The target is 3-dehydroquinate dehydratase from Gammaproteobacteria.

Target sequence: MSLLILQGPGIPPEGLPPVLPSRCAGHGIGRVSCGDVEAMAAALRAVPASDAALVLIEPGELQVPRSAIPSLRRTFDALPVPYIELHADGGAELEAWLHPQHGPMAVVVTPHDRARGYAMSLGIAARRLASIEDAEGADRSCPS

Starting nanobody, numbered sequentially along its chain: EVQLVESGGGLVQAGGSLRLSCVASGIGANVNNMAWYRQPPGNERDWVATILFEFSNSADSVKGRFTVSRDNAKNTLYLQMNSLEPEDTATYYCWDLQNKIWGQGTLVTVSS

Structure prediction before any mutation:
Amino acid sequence: MSLLILQGPGIPPEGLPPVLPSRCAGHGIGRVSCGDVEAMAAALRAVPASDAALVLIEPGELQVPRSAIPSLRRTFDALPVPYIELHADGGAELEAWLHPQHGPMAVVVTPHDRARGYAMSLGIAARRLASIEDAEGADRSCPS
Amino acid sequence: EVQLVESGGGLVQAGGSLRLSCVASGIGANVNNMAWYRQPPGNERDWVATILFEFSNSADSVKGRFTVSRDNAKNTLYLQMNSLEPEDTATYYCWDLQNKIWGQGTLVTVSS
């Protein structure tokens, strides 16, 4: 598995595409619903130092208490892979709250069009993962 | 309703090993996306390890000594703890990320 999708609270189940591809650029996709800051942090901490992995985050209605900001910032600073931040239906941008050492590789904003947001985000992920595959002698696209 | 029950804690001398278990039960119970936390006496809960799909990782303070694993057929999460130190003394909890459910905890005491 090379792409981890983390979805915060308040994202409607009917707004989730049941058509998310099971693979991206020859790599598996995993999806986790994170109901709060601790769940999202625990999921991010699980991501290993891998040159073939990416994280896609849709924060949704995630609430970040002031007391949690330093710990969550440290979690993002320790993330060993790039990440994409997706906003389809409101919610605060995580960068504005956290000010991490490195920001997301992309921020995708598609108000009221979550399916397009995922298609764009998967396209970005496919290009990044294909670039890694080129260094190892294989090039594949992730369908959108 | 999903319930988590930890076991395997006890008193062990420094340098020793323990294996903790966390059994998930109830309708829809699984151990796919799980974490271990610990609460040292008089302190807050600290993250220990997470297992998430094919990914697993542990805190720097226990890396190389603690290993998280699972047996899906038994709905059981494990924490193998080696080279135990007195600083590892804590109540250990398992946590289900999806259902946001904690177990009751199991006490590990490491004596010098």

All structures, and the effects of every sequence change, are computed predictions rather than measurements.

The first candidate is L52W/S56L, which our model estimates to diminish binding greatly. In the binder's CDR2, Leu52 sits against target Leu4, Val32, Ala43 and Ala46, while Ser56 only grazes target Ala46. The variant cannot be placed reliably on the target. Tryptophan may be too bulky for this hydrophobic patch, though either substitution could be responsible. The starting sequence remains the working design.

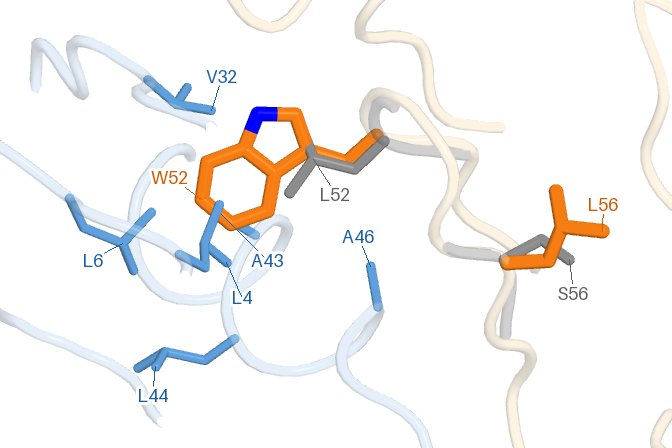
L52W/S56L overlaid on the earlier pose, with old side chains gray, new ones orange, and target residues including Leu4, Val32, Ala43 and Ala46 blue. In every panel, a dashed line is a polar contact in that particular model; the text counts only contacts that most of the models share.

The N57P/L97F variant shows much poorer predicted binding. Binder Asn57 hydrogen-bonds to the backbone of target Arg45, and Leu97 in CDR3 rests on the target helix at Ala42 and Ala43. No dependable pose emerges, but proline lacks asparagine's side-chain amide, and phenylalanine may crowd the helix. Neither substitution is kept.

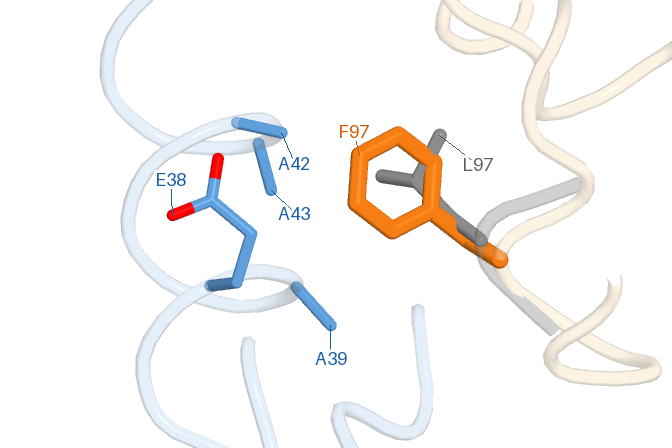
L97F overlaid on the earlier pose, near target Ala39, Ala42 and Ala43.

For F53E/N57D, affinity is estimated to be far lower than that of the working design. Binder Phe53 covers target Met1, Leu4, Gly30, Arg31 and Val32. The new contacts are uncertain, but placing carboxylates against nonpolar groups and backbone carbonyls plausibly strips them of water with little compensation. The working design stands.

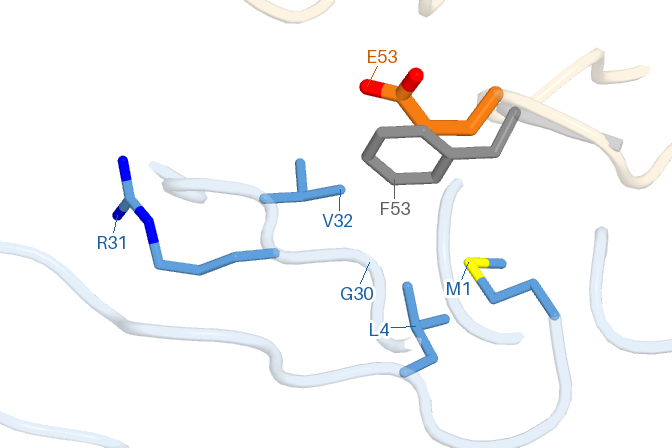
F53E on the earlier pose, with target Met1, Leu4, Arg31 and Val32.

Our model estimates that E54Y/L97V sharply weakens binding. Binder Glu54 lies against target Met1, and binder Leu97 against the target helix. One side chain grows while the other shrinks, and without a trustworthy pose, the contacts cannot explain the loss. This candidate is set aside.

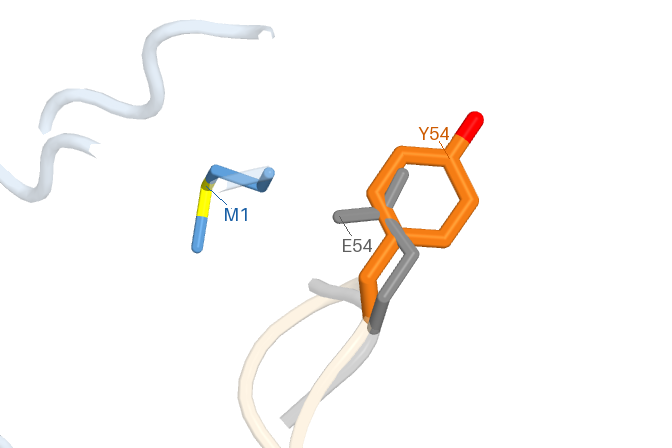
E54Y on the earlier pose, beside target Met1.

The F53Y/L97V/Q98E variant shows better predicted binding. Binder Tyr53 keeps most of phenylalanine's contacts, losing target Leu4 but adding a hydrogen bond to the backbone of target Arg31. Binder Val97 meets the target helix at Ala39 instead of Ala42 and Ala43. Where binder Gln98 has no lasting contact, glutamate reaches target Val32 and Ser33 and hydrogen-bonds to the latter's backbone. Binder Asn33 also gains contact with target Val32.

The new bonds to the target strand may account for the gain, although no substitution is isolated. Valine is evidently tolerated at binder position 97 in this setting. All three substitutions enter the working design.

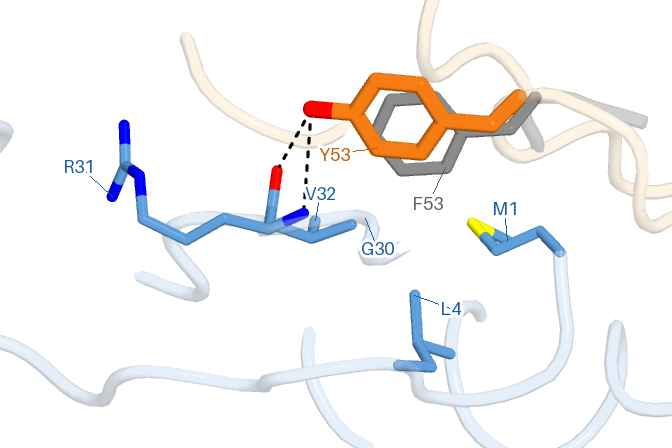
F53Y with target Met1, Leu4, Gly30, Arg31 and Val32.

With N57T/K100G, estimated affinity falls far below that of the working design. Binder Thr57 still touches target Ala46, but hydrogen-bonds to that residue's backbone instead of to target Arg45. Removing the binder's Lys100 side chain ends a contact with target Asp36, and binder Thr50 loses its hydrogen bond to the backbone of target Ala42. Disturbed bonding along the helix is one possible cause. The pair is rejected.

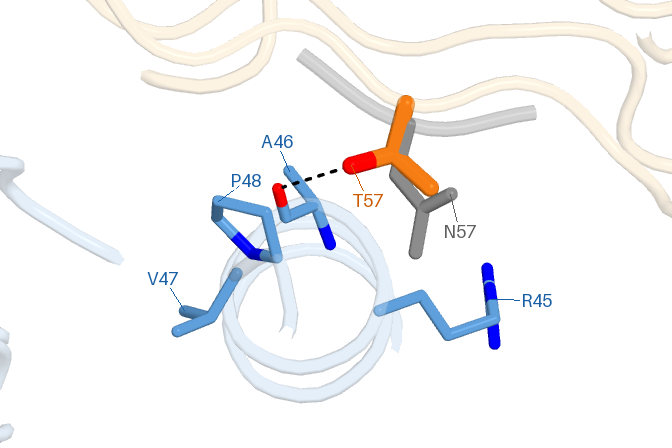
N57T beside target Arg45, Ala46, Val47 and Pro48.

By our model's estimate, E54D/F55I boosts binding. Binder Asp54 touches target Met1 and hydrogen-bonds to its backbone, as Glu54 does in the working design. Binder Ile55 retains target Met1, Val47 and Pro48 but gives up phenylalanine's contact with target Leu4. Smaller side chains may fit more comfortably here, but no new contact explains the improvement. Both substitutions are carried forward.

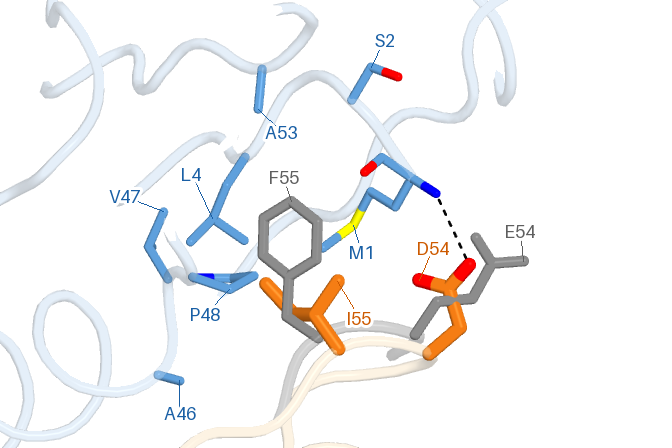
E54D/F55I with target Met1, Leu4, Val47 and Pro48.

The L52F/D54E/E98R variant shows far poorer binding in the prediction. Its placement is unresolved, so we reason from the old contacts. Phenylalanine may overfill the patch occupied by binder Leu52, as suspected for tryptophan. Arginine reverses the charge of binder Glu98 and may forfeit its bond to target Ser33. The working design is unchanged.

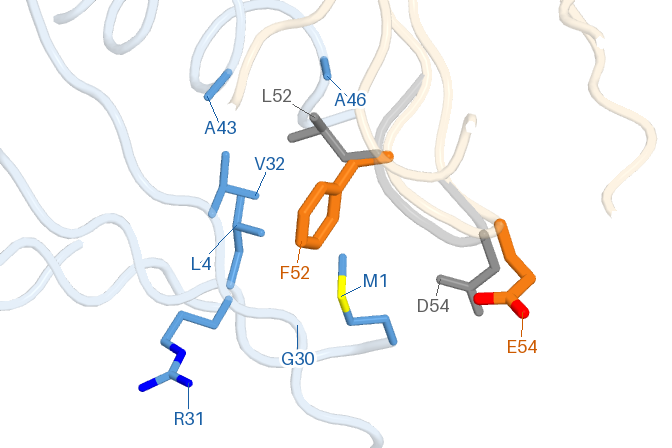
L52F/D54E overlaid on the earlier pose, with target Met1, Leu4, Val32 and Ala43.

The affinity of N99R/K100G is estimated to be higher than that of the working design. Neither asparagine nor arginine at CDR3 position 99 holds a steady target contact, and glycine removes the salt bridge that binder Lys100 now makes with target Asp36. Elsewhere, framework Tyr37 settles against target Glu38, while binder Asn33 leaves target Val32. These contacts do not readily explain the gain. Both substitutions are adopted, and the tolerance of K100G here points suspicion toward N57T in the earlier pairing.

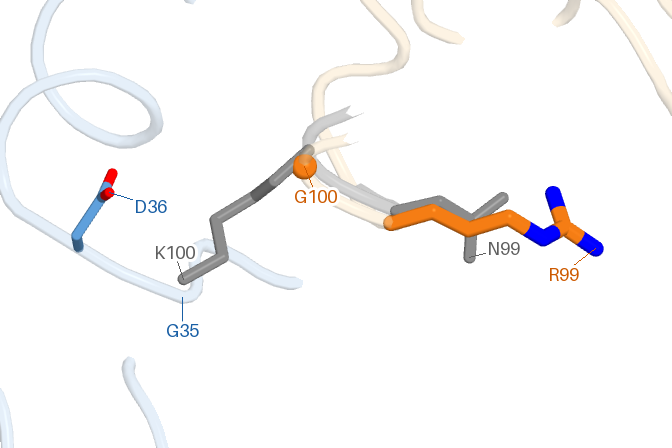
N99R/K100G with target Gly35 and Asp36.

Our model predicts that N57E/E98Q greatly reduces binding. Both original binder residues hydrogen-bond to target backbone, Asn57 at Arg45 and Glu98 at Ser33. The variant yields no reliable complex. Exchanging amides and carboxylates alters both charge and the ability to donate hydrogen bonds, so either link could suffer. We keep the working design.

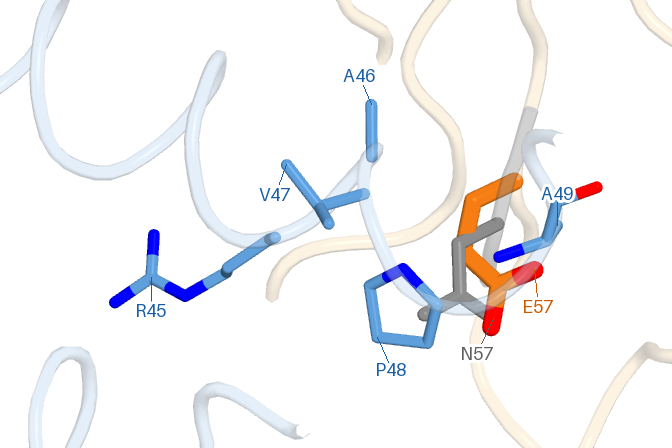
N57E near target Arg45, Ala46, Val47 and Pro48.

The I55G/S56P variant shows much weaker modelled binding. Glycine deletes the binder side chain that meets target Met1, Val47 and Pro48, while proline restricts the backbone next door. The new arrangement is uncertain, but lost hydrophobic contact and a distorted CDR2 are both plausible. Neither substitution is retained.

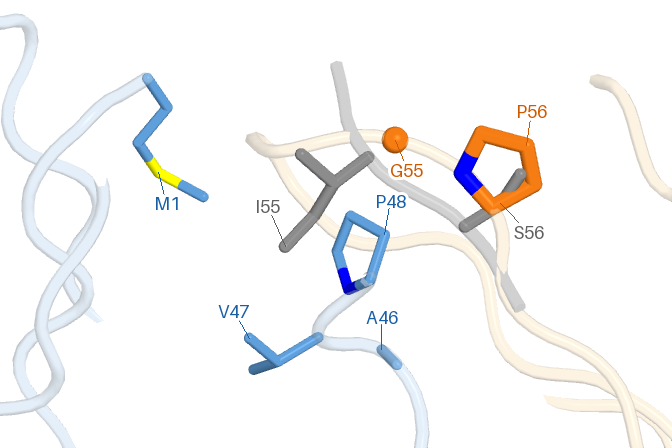
I55G/S56P on the earlier pose, with target Met1, Ala46, Val47 and Pro48.

For D54E/E98A, estimated affinity is lower than that of the working design. Binder Glu54 preserves the contact and hydrogen bond with target Met1. Binder Ala98, however, only brushes target Ser33, losing the hydrogen bond there and the contact with target Val32, which binder Asn33 touches again. The reduced hold on the strand is the likelier cause, though D54E may contribute. The candidate is dropped.

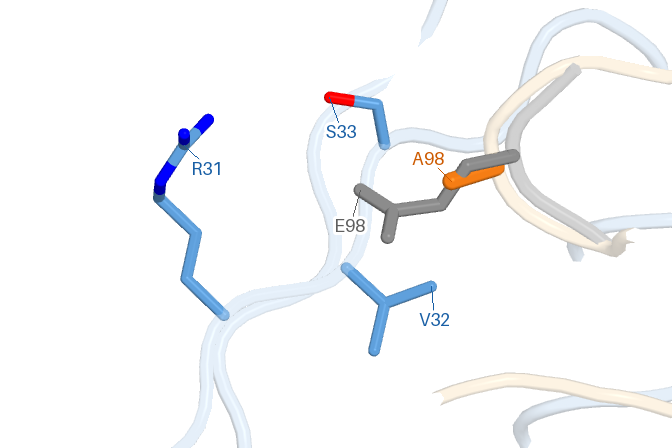
E98A beside target Arg31, Val32 and Ser33.

Our model estimates that Y53L/I55F/N57H diminishes binding by a wide margin. Binder Leu53 and His57 still touch the target, but the hydrogen bonds to its backbone at Arg31 and Arg45 disappear. Binder Phe55 trades target Val47 for Leu4. In addition, binder Asp54 loses its bond to target Met1, and binder Thr50 no longer rests against target Ala42. This suggests that surface contact alone cannot replace well-placed hydrogen bonds. The working design stays.

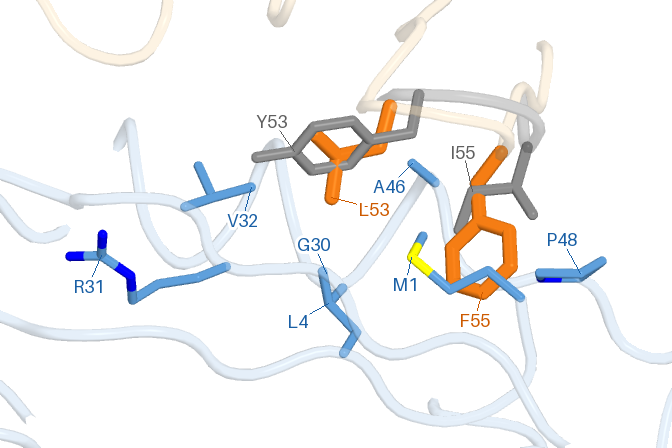
Y53L/I55F with target Met1, Leu4, Arg31, Val32 and Pro48.

The T50S/L52H/Y53M variant shows far poorer computed binding. With no credible pose, the explanation is tentative. Serine lacks the methyl group of binder Thr50, which lies against target Ala42 and Ala46. Histidine brings a polar ring to the hydrophobic patch around binder Leu52, and methionine lacks the ring and hydroxyl of binder Tyr53. None is carried forward.

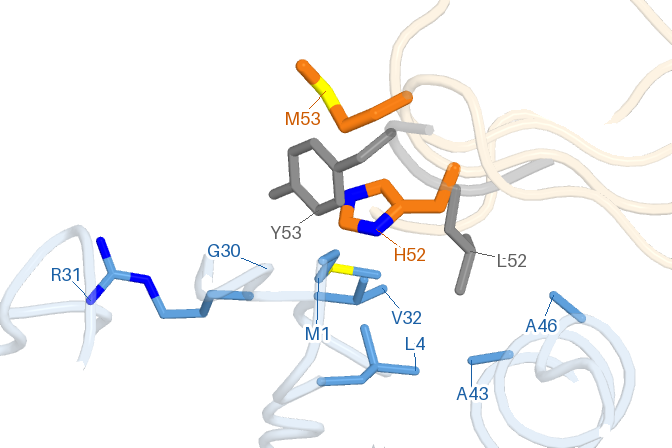
L52H/Y53M on the earlier pose, with target Leu4, Arg31, Val32 and Ala43.

The affinity of T50N/D54E/V97I is estimated to be much lower than that of the working design. Asparagine may not reproduce the bond from binder Thr50 to target Ala42, and isoleucine adds bulk beside target Ala39. Binder Glu54 reaches target Met1 in other candidates, but here the complex is too uncertain to assign a cause. These substitutions are discarded.

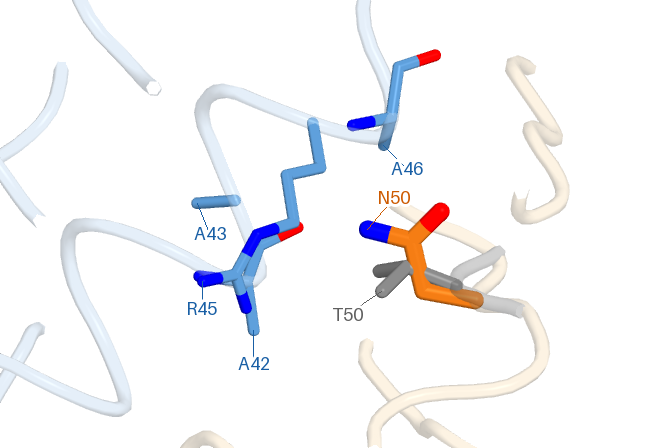
T50N on the earlier pose, with target Ala42, Ala43, Arg45 and Ala46.

The best design overall carries F53Y/E54D/F55I/L97V/Q98E/N99R/K100G. It has a confidently modelled interface and is predicted to bind far better than the starting nanobody.

Final sequence: EVQLVESGGGLVQAGGSLRLSCVASGIGANVNNMAWYRQPPGNERDWVATILYDISNSADSVKGRFTVSRDNAKNTLYLQMNSLEPEDTATYYCWDVERGIWGQGTLVTVSS

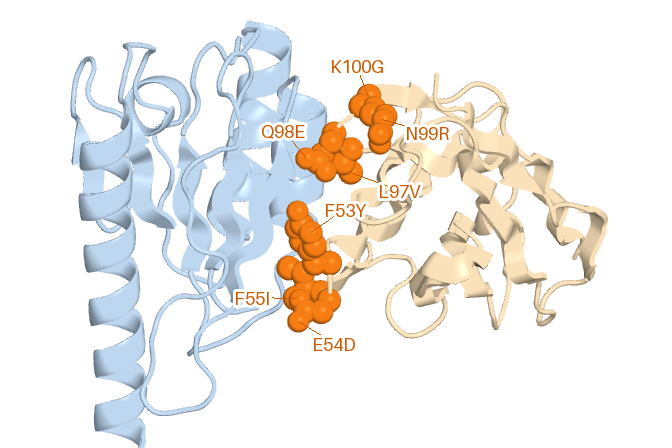
The final complex, with the target pale blue, the binder pale orange, and side chains that differ from the start as orange spheres.

Against this target, the predictions favor moderately sized hydrophobic side chains surrounded by hydrogen bonds to target backbone. Binder Leu52 fills the patch between the target's strands and helix, and binder Ile55 covers target Met1, Val47 and Pro48. Binder Val97 lies along the helix with the unvaried Tyr37, Trp47 and Trp95. The favored backbone links run from binder Thr50 to target Ala42, from the aromatic Tyr53 to target Arg31, from the short amide Asn57 to target Arg45, and from the acidic Asp54 and Glu98 to target Met1 and Ser33, respectively. A salt bridge to target Asp36 appears dispensable.

Because substitutions always come in groups, the cautions for individual binder positions are inferences. The predictions disfavor rings at 52, nonaromatic residues at 53, glycine at 55 paired with proline at 56, and replacement of Thr50, Asn57 or Glu98.